# Mutations of a minibinder against a Jatrophihabitans STAS domain-containing protein

The target was a STAS domain-containing protein from Jatrophihabitans, and the sequence used may represent a single domain of it. The site considered here comprised several strands and their adjoining helices and loops, where hydrophobic side chains lay among arginines and other polar residues.

Target sequence: MAASAPHEHRPAEAVPFVGVEVATLSADHLRASLRVTGTVLPSSAPMLTSVLRTHLASGRRYLRVDLAAASVTDPEVIQTLVAARRSVSALGGMLVFDNAGPRVVDAIRRATLYVRADQLTSAS

Starting minibinder, 65 residues: MSWRDRLTPKQRRLVEALERNPRGLGMMGEVLLQQARRGTLFEDDLQQLIDQNPDRVRRYIRAAE

All complex structures were predicted, and every effect on binding was computed from them rather than measured. A script chose the mutations, and each mutant was built on the running best and compared with it.

(1) The first mutant combined R6E and E43P, and its predicted binding was worse. The mutations reversed a charge in a binder loop and replaced an acid in helix 3 with proline. Neither this mutant nor the starting design could be placed reliably on the target, so no contact explained the decline.

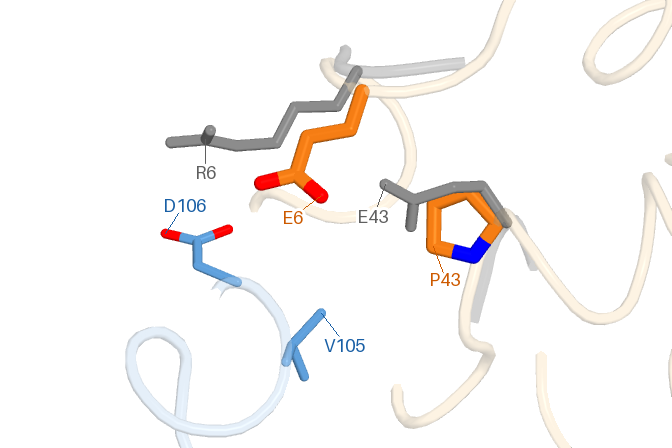
R6E and E43P near target V105 and D106, with the old binder laid onto the new pose, old side chains in gray, new ones in orange and target residues in blue. These views use one predicted model apiece and draw its polar contacts as dashes; the discussion ignores those that don't recur across predictions.

(2) The finding for D51K was that it weakened the modelled interaction. It exchanged a negative charge for a positive one in binder helix 3, but the binding position remained uncertain and the cause could not be traced.

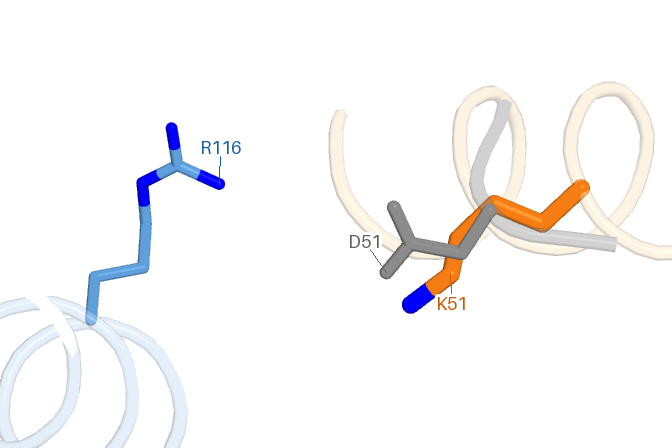
D51K shown with target R116.

(3) Introducing Q35L into the binder decreased its predicted affinity. A polar amide in helix 2 became a hydrophobic side chain, again without a dependable model of the complex to interpret.

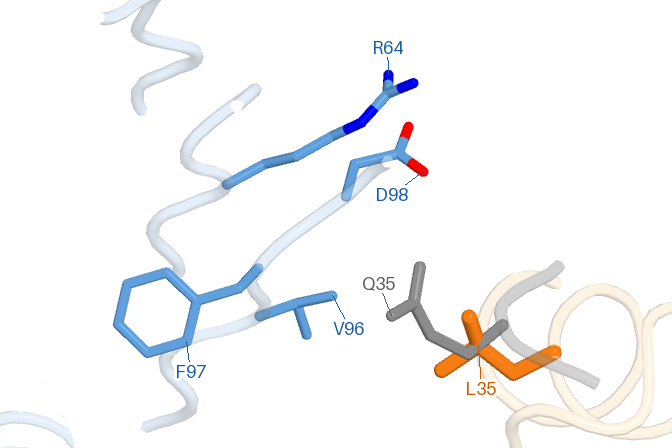
Q35L shown with target R64, V96, F97 and D98.

(4) D44N was predicted to impair binding. It removed a negative charge from binder helix 3 while roughly preserving shape. The interface stayed unresolved.

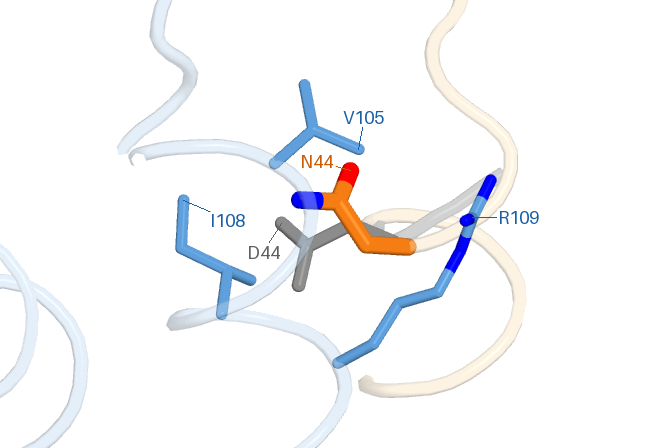
D44N with target V105, I108 and R109, the old binder overlaid on the new pose.

(5) For L32Y, R38Q and F42L together, computed binding worsened. Binder helix 2 gained an aromatic ring and lost a positive charge, while the following loop lost a ring. No trustworthy contacts were available to distinguish their effects.

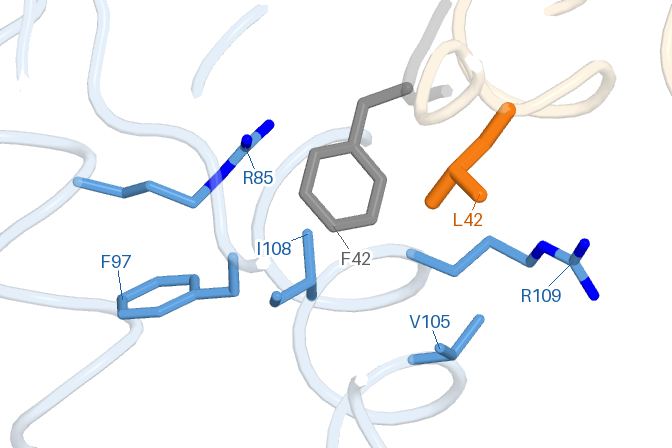
F42L shown with target R85, F97, V105, I108 and R109.

(6) The result of pairing V31I with E43D was a weaker predicted interaction. Both were conservative, adding one carbon in binder helix 2 and removing one in helix 3. Placement on the target was still ambiguous, and the starting design remained the running best.

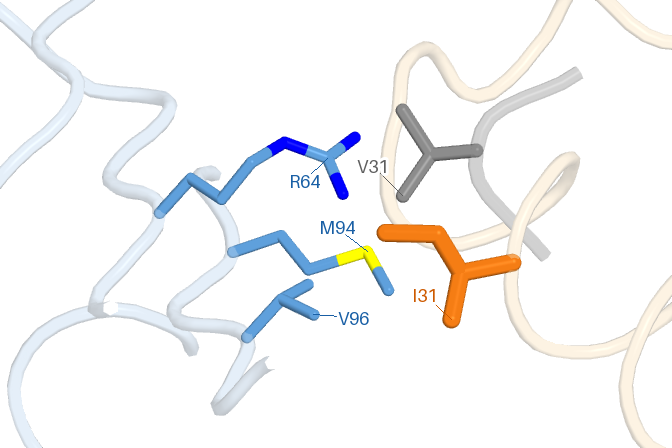
V31I shown with target R64, M94 and V96.

(7) Introducing V31F, R38H and T40N increased the predicted affinity, and all three were carried forward. The binder, previously without a reliable position, now adopted a defined one. In helix 2, F31 lay against target Y62, L63, R64, M94 and V96 and made a backbone hydrogen bond to R64. Binder H38 rested on target D98, whereas loop residue N40 only grazed target F97 through A100 and V105. A phenyl ring plausibly covered the largely hydrophobic strand surface better than valine could, although its contribution was not isolated.

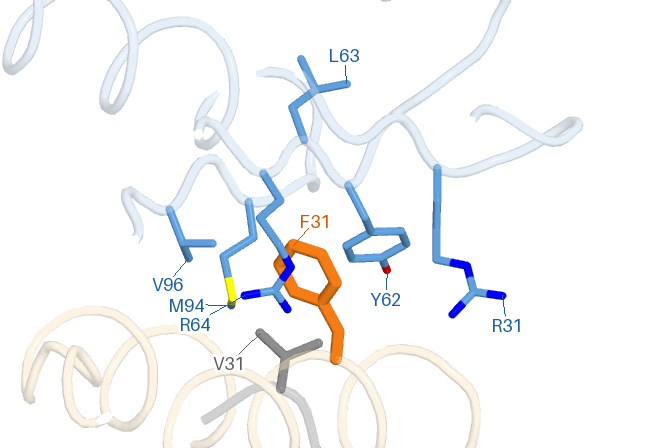
V31F shown with target R31, Y62, L63, R64, M94 and V96.

(8) M27P was predicted to improve binding and was retained. In binder helix 2, methionine had touched target L30, R31 and Y62, while proline kept only L30 and Y62. A salt bridge from binder D44 to target R116 also disappeared. These losses did not explain the gain, though proline may have helped by restricting the local backbone.

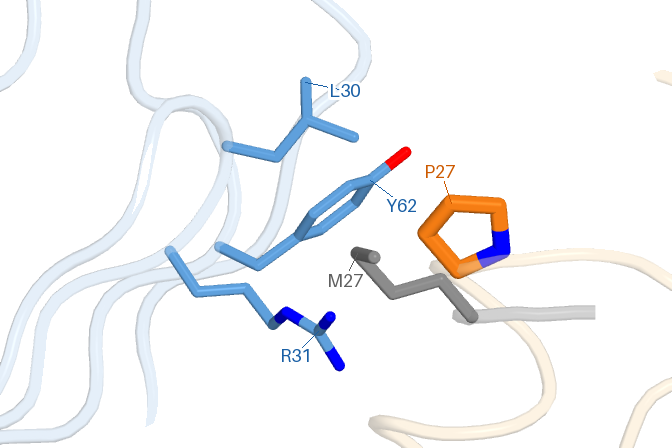
M27P shown with target L30, R31 and Y62.

(9) With R20A, computed binding improved, giving a new running best. Neither residue at this helix 1 position made lasting contact with the target. Elsewhere, binder M28 reached target G93, binder L41 replaced F42 against target V105, and binder N40 moved its hydrogen bond from the backbone of target F97 to that of A100. Binder R6 also ceased to lie near the similarly charged target R109. The benefit therefore appeared indirect.

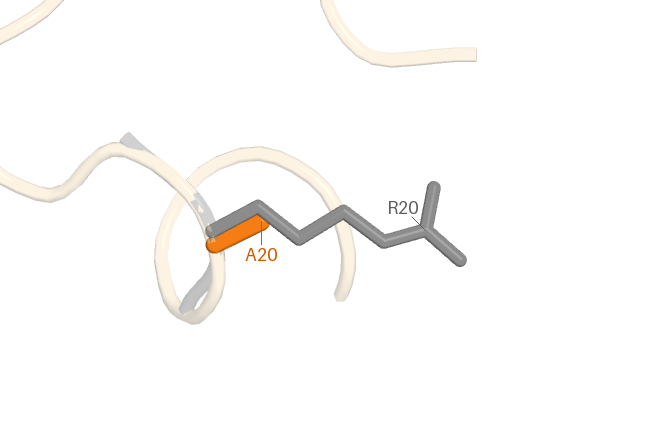
R20A with the old binder overlaid on the new pose and no target residue close enough to draw.

(10) The joint effect of H38R and F42Y was to strengthen the modelled interaction, and both were kept. In the running best, neither H38 nor F42 had held a steady contact. After a shift in pose, binder Y42 leaned on target I108 and hydrogen-bonded to the backbone of target F97, while binder R38 lay against target R64 despite their like charges. Binder E43 formed a salt bridge with target R109, which binder R6 also touched, and the contacts gained with R20A were lost. Tyrosine's hydroxyl offered a hydrogen bond unavailable to phenylalanine, but this comparison could not divide the credit between the mutations.

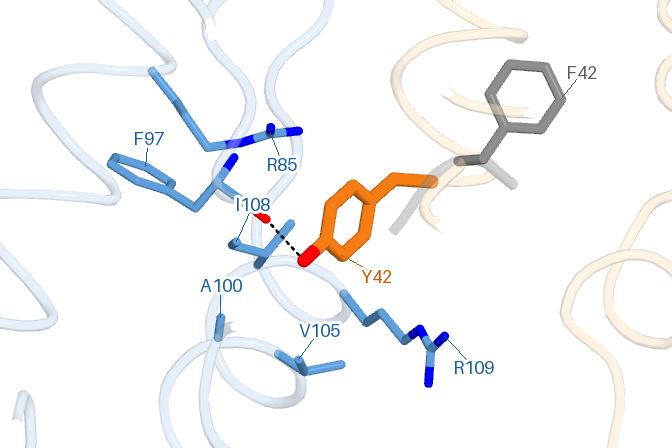
F42Y shown with target R85, F97, A100, V105, I108 and R109.

(11) Introducing R6K and Q35L greatly decreased the predicted affinity, and the pair was discarded. Binder L35 touched target V96, as glutamine had. K6 lost arginine's contact with target R109, and the salt bridge from binder E43 to R109 vanished too. Disruption around R109 may have outweighed any relief of charge repulsion. However, Q35L had also been unfavorable alone in the starting design, so R6K could not be assigned the whole loss.

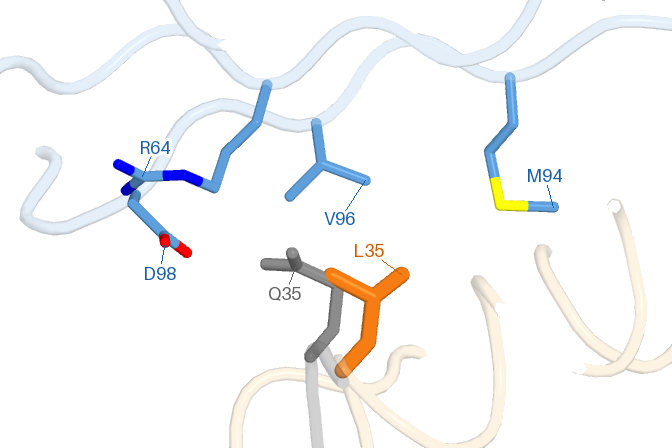
Q35L shown with target R64, M94, V96 and D98.

(12) Y42Q was expected to impair binding and was not kept. Glutamine preserved neither the hydrogen bond to the target F97 backbone nor the packing against I108. Binder R6 also left target R109, and new contacts, including a salt bridge from binder D44 to R109, did not compensate. This single mutation suggested that polarity was insufficient here without tyrosine's reach and aromatic surface.

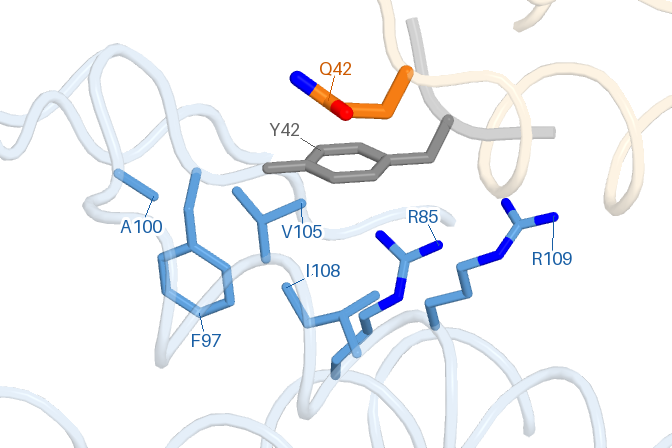
Y42Q shown with target R85, F97, A100, V105, I108 and R109.

(13) In the case of D45E, predicted binding became far worse, so aspartate stayed. Both acids in binder helix 3 formed a salt bridge with target R85 and touched M94. Glutamate additionally reached target V96, and binder Y42 gained contact with target V105. The contacts did not account for the large decline, although the longer side chain may have fitted with more strain.

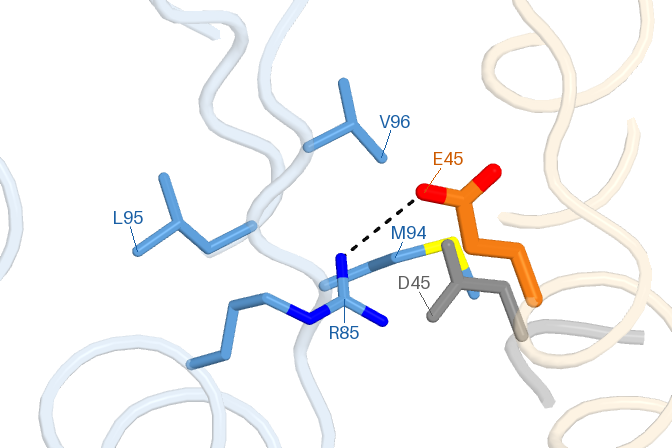
D45E shown with target R85, M94, L95 and V96.

(14) The main observation for R58E was that it left the modelled interaction about the same, and the running best stood. Neither side chain in binder helix 4 engaged the target steadily, which may explain why a charge reversal was tolerated. A new salt bridge between binder D51 and target R116 brought no evident net benefit.

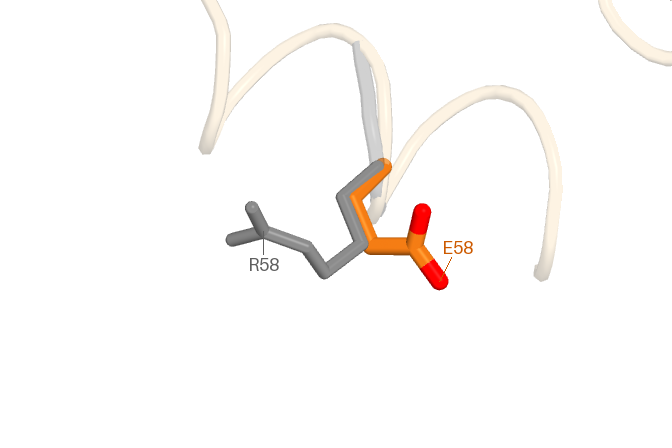
R58E with the old binder overlaid on the new pose and no target residue within drawing range.

(15) Introducing N40G lowered the computed affinity, and the mutant was set aside. The binder's asparagine had hydrogen-bonded to the target F97 backbone and rested against D98, whereas glycine did neither. Binder Y42 also lost its bond to F97. New hydrogen bonds from binder Q35 and D44, to target R64 and the L113 backbone respectively, did not make up the difference. Asparagine may thus have both engaged the target and steadied the loop carrying Y42.

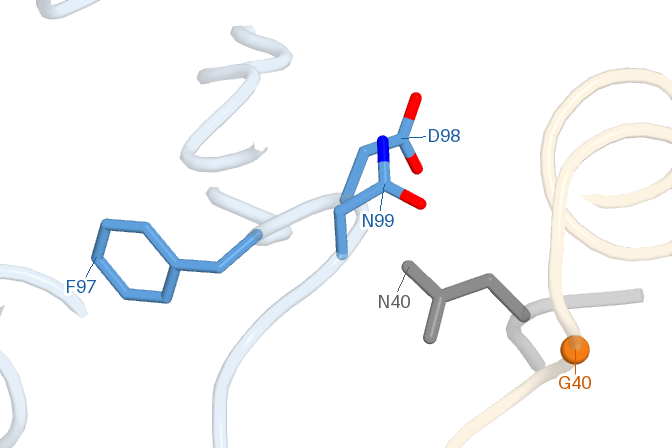
N40G shown with target F97, D98 and N99.

(16) E43F was predicted to impair binding severely and was rejected. The binder traded its salt bridge with target R109 for packing against target R116. Binder R6 also lost contact with R109, and binder Q48 with target M94. The acid may have been needed to balance the neighboring positive charges of R6 and R109, a reading consistent with the large decline in mutant 11, which lost the same bridge.

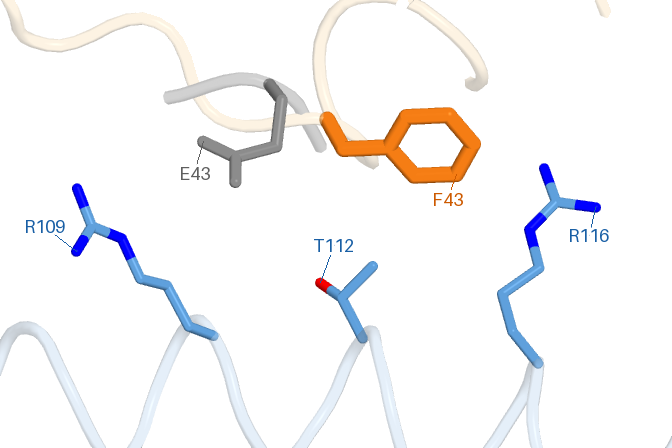
E43F shown with target R109, T112 and R116.

The best design overall was mutant 10, which carried R20A, M27P, V31F, T40N and F42Y, with position 38 restored to its original arginine. Its predicted binding was far better than that of the starting design, and its interface was modelled with confidence.

Final sequence: MSWRDRLTPKQRRLVEALEANPRGLGPMGEFLLQQARRGNLYEDDLQQLIDQNPDRVRRYIRAAE

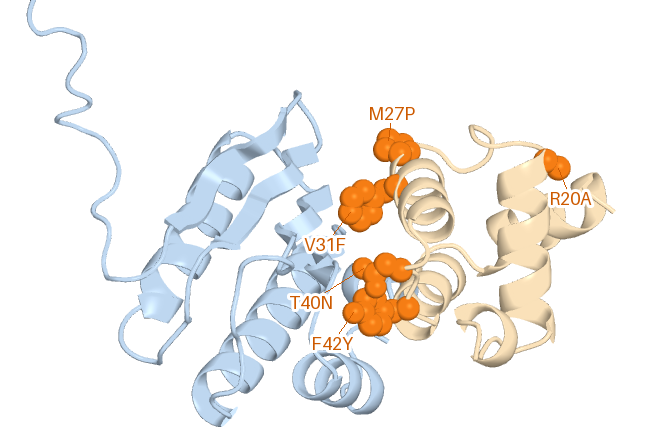
The whole final complex, with the target in pale blue, the binder in pale orange and side chains that differ from the start as orange spheres.

For this target, the predictions favored a hydrophobic face on binder helix 2, with P27, M28, F31 and L32 together covering target Y62, M94 and V96. An aromatic residue at 31 was central to that face, although it was never tested alone. In the following loop, they favored asparagine at 40 and tyrosine at 42, both able to hydrogen-bond to the target F97 backbone. In helix 3, they favored acids facing target arginines: glutamate at 43 for R109 and the shorter aspartate at 45 for R85. Binder Q48 added hydrogen bonds to target S89 and the G93 backbone, but was not varied. Away from the interface, alanine was preferred to arginine at 20.

The predictions argued against glycine at binder position 40, glutamine at 42, phenylalanine at 43, a longer acid at 45, and R6K combined with Q35L. At this interface, even a conservative replacement that kept its salt bridge could carry a large predicted cost.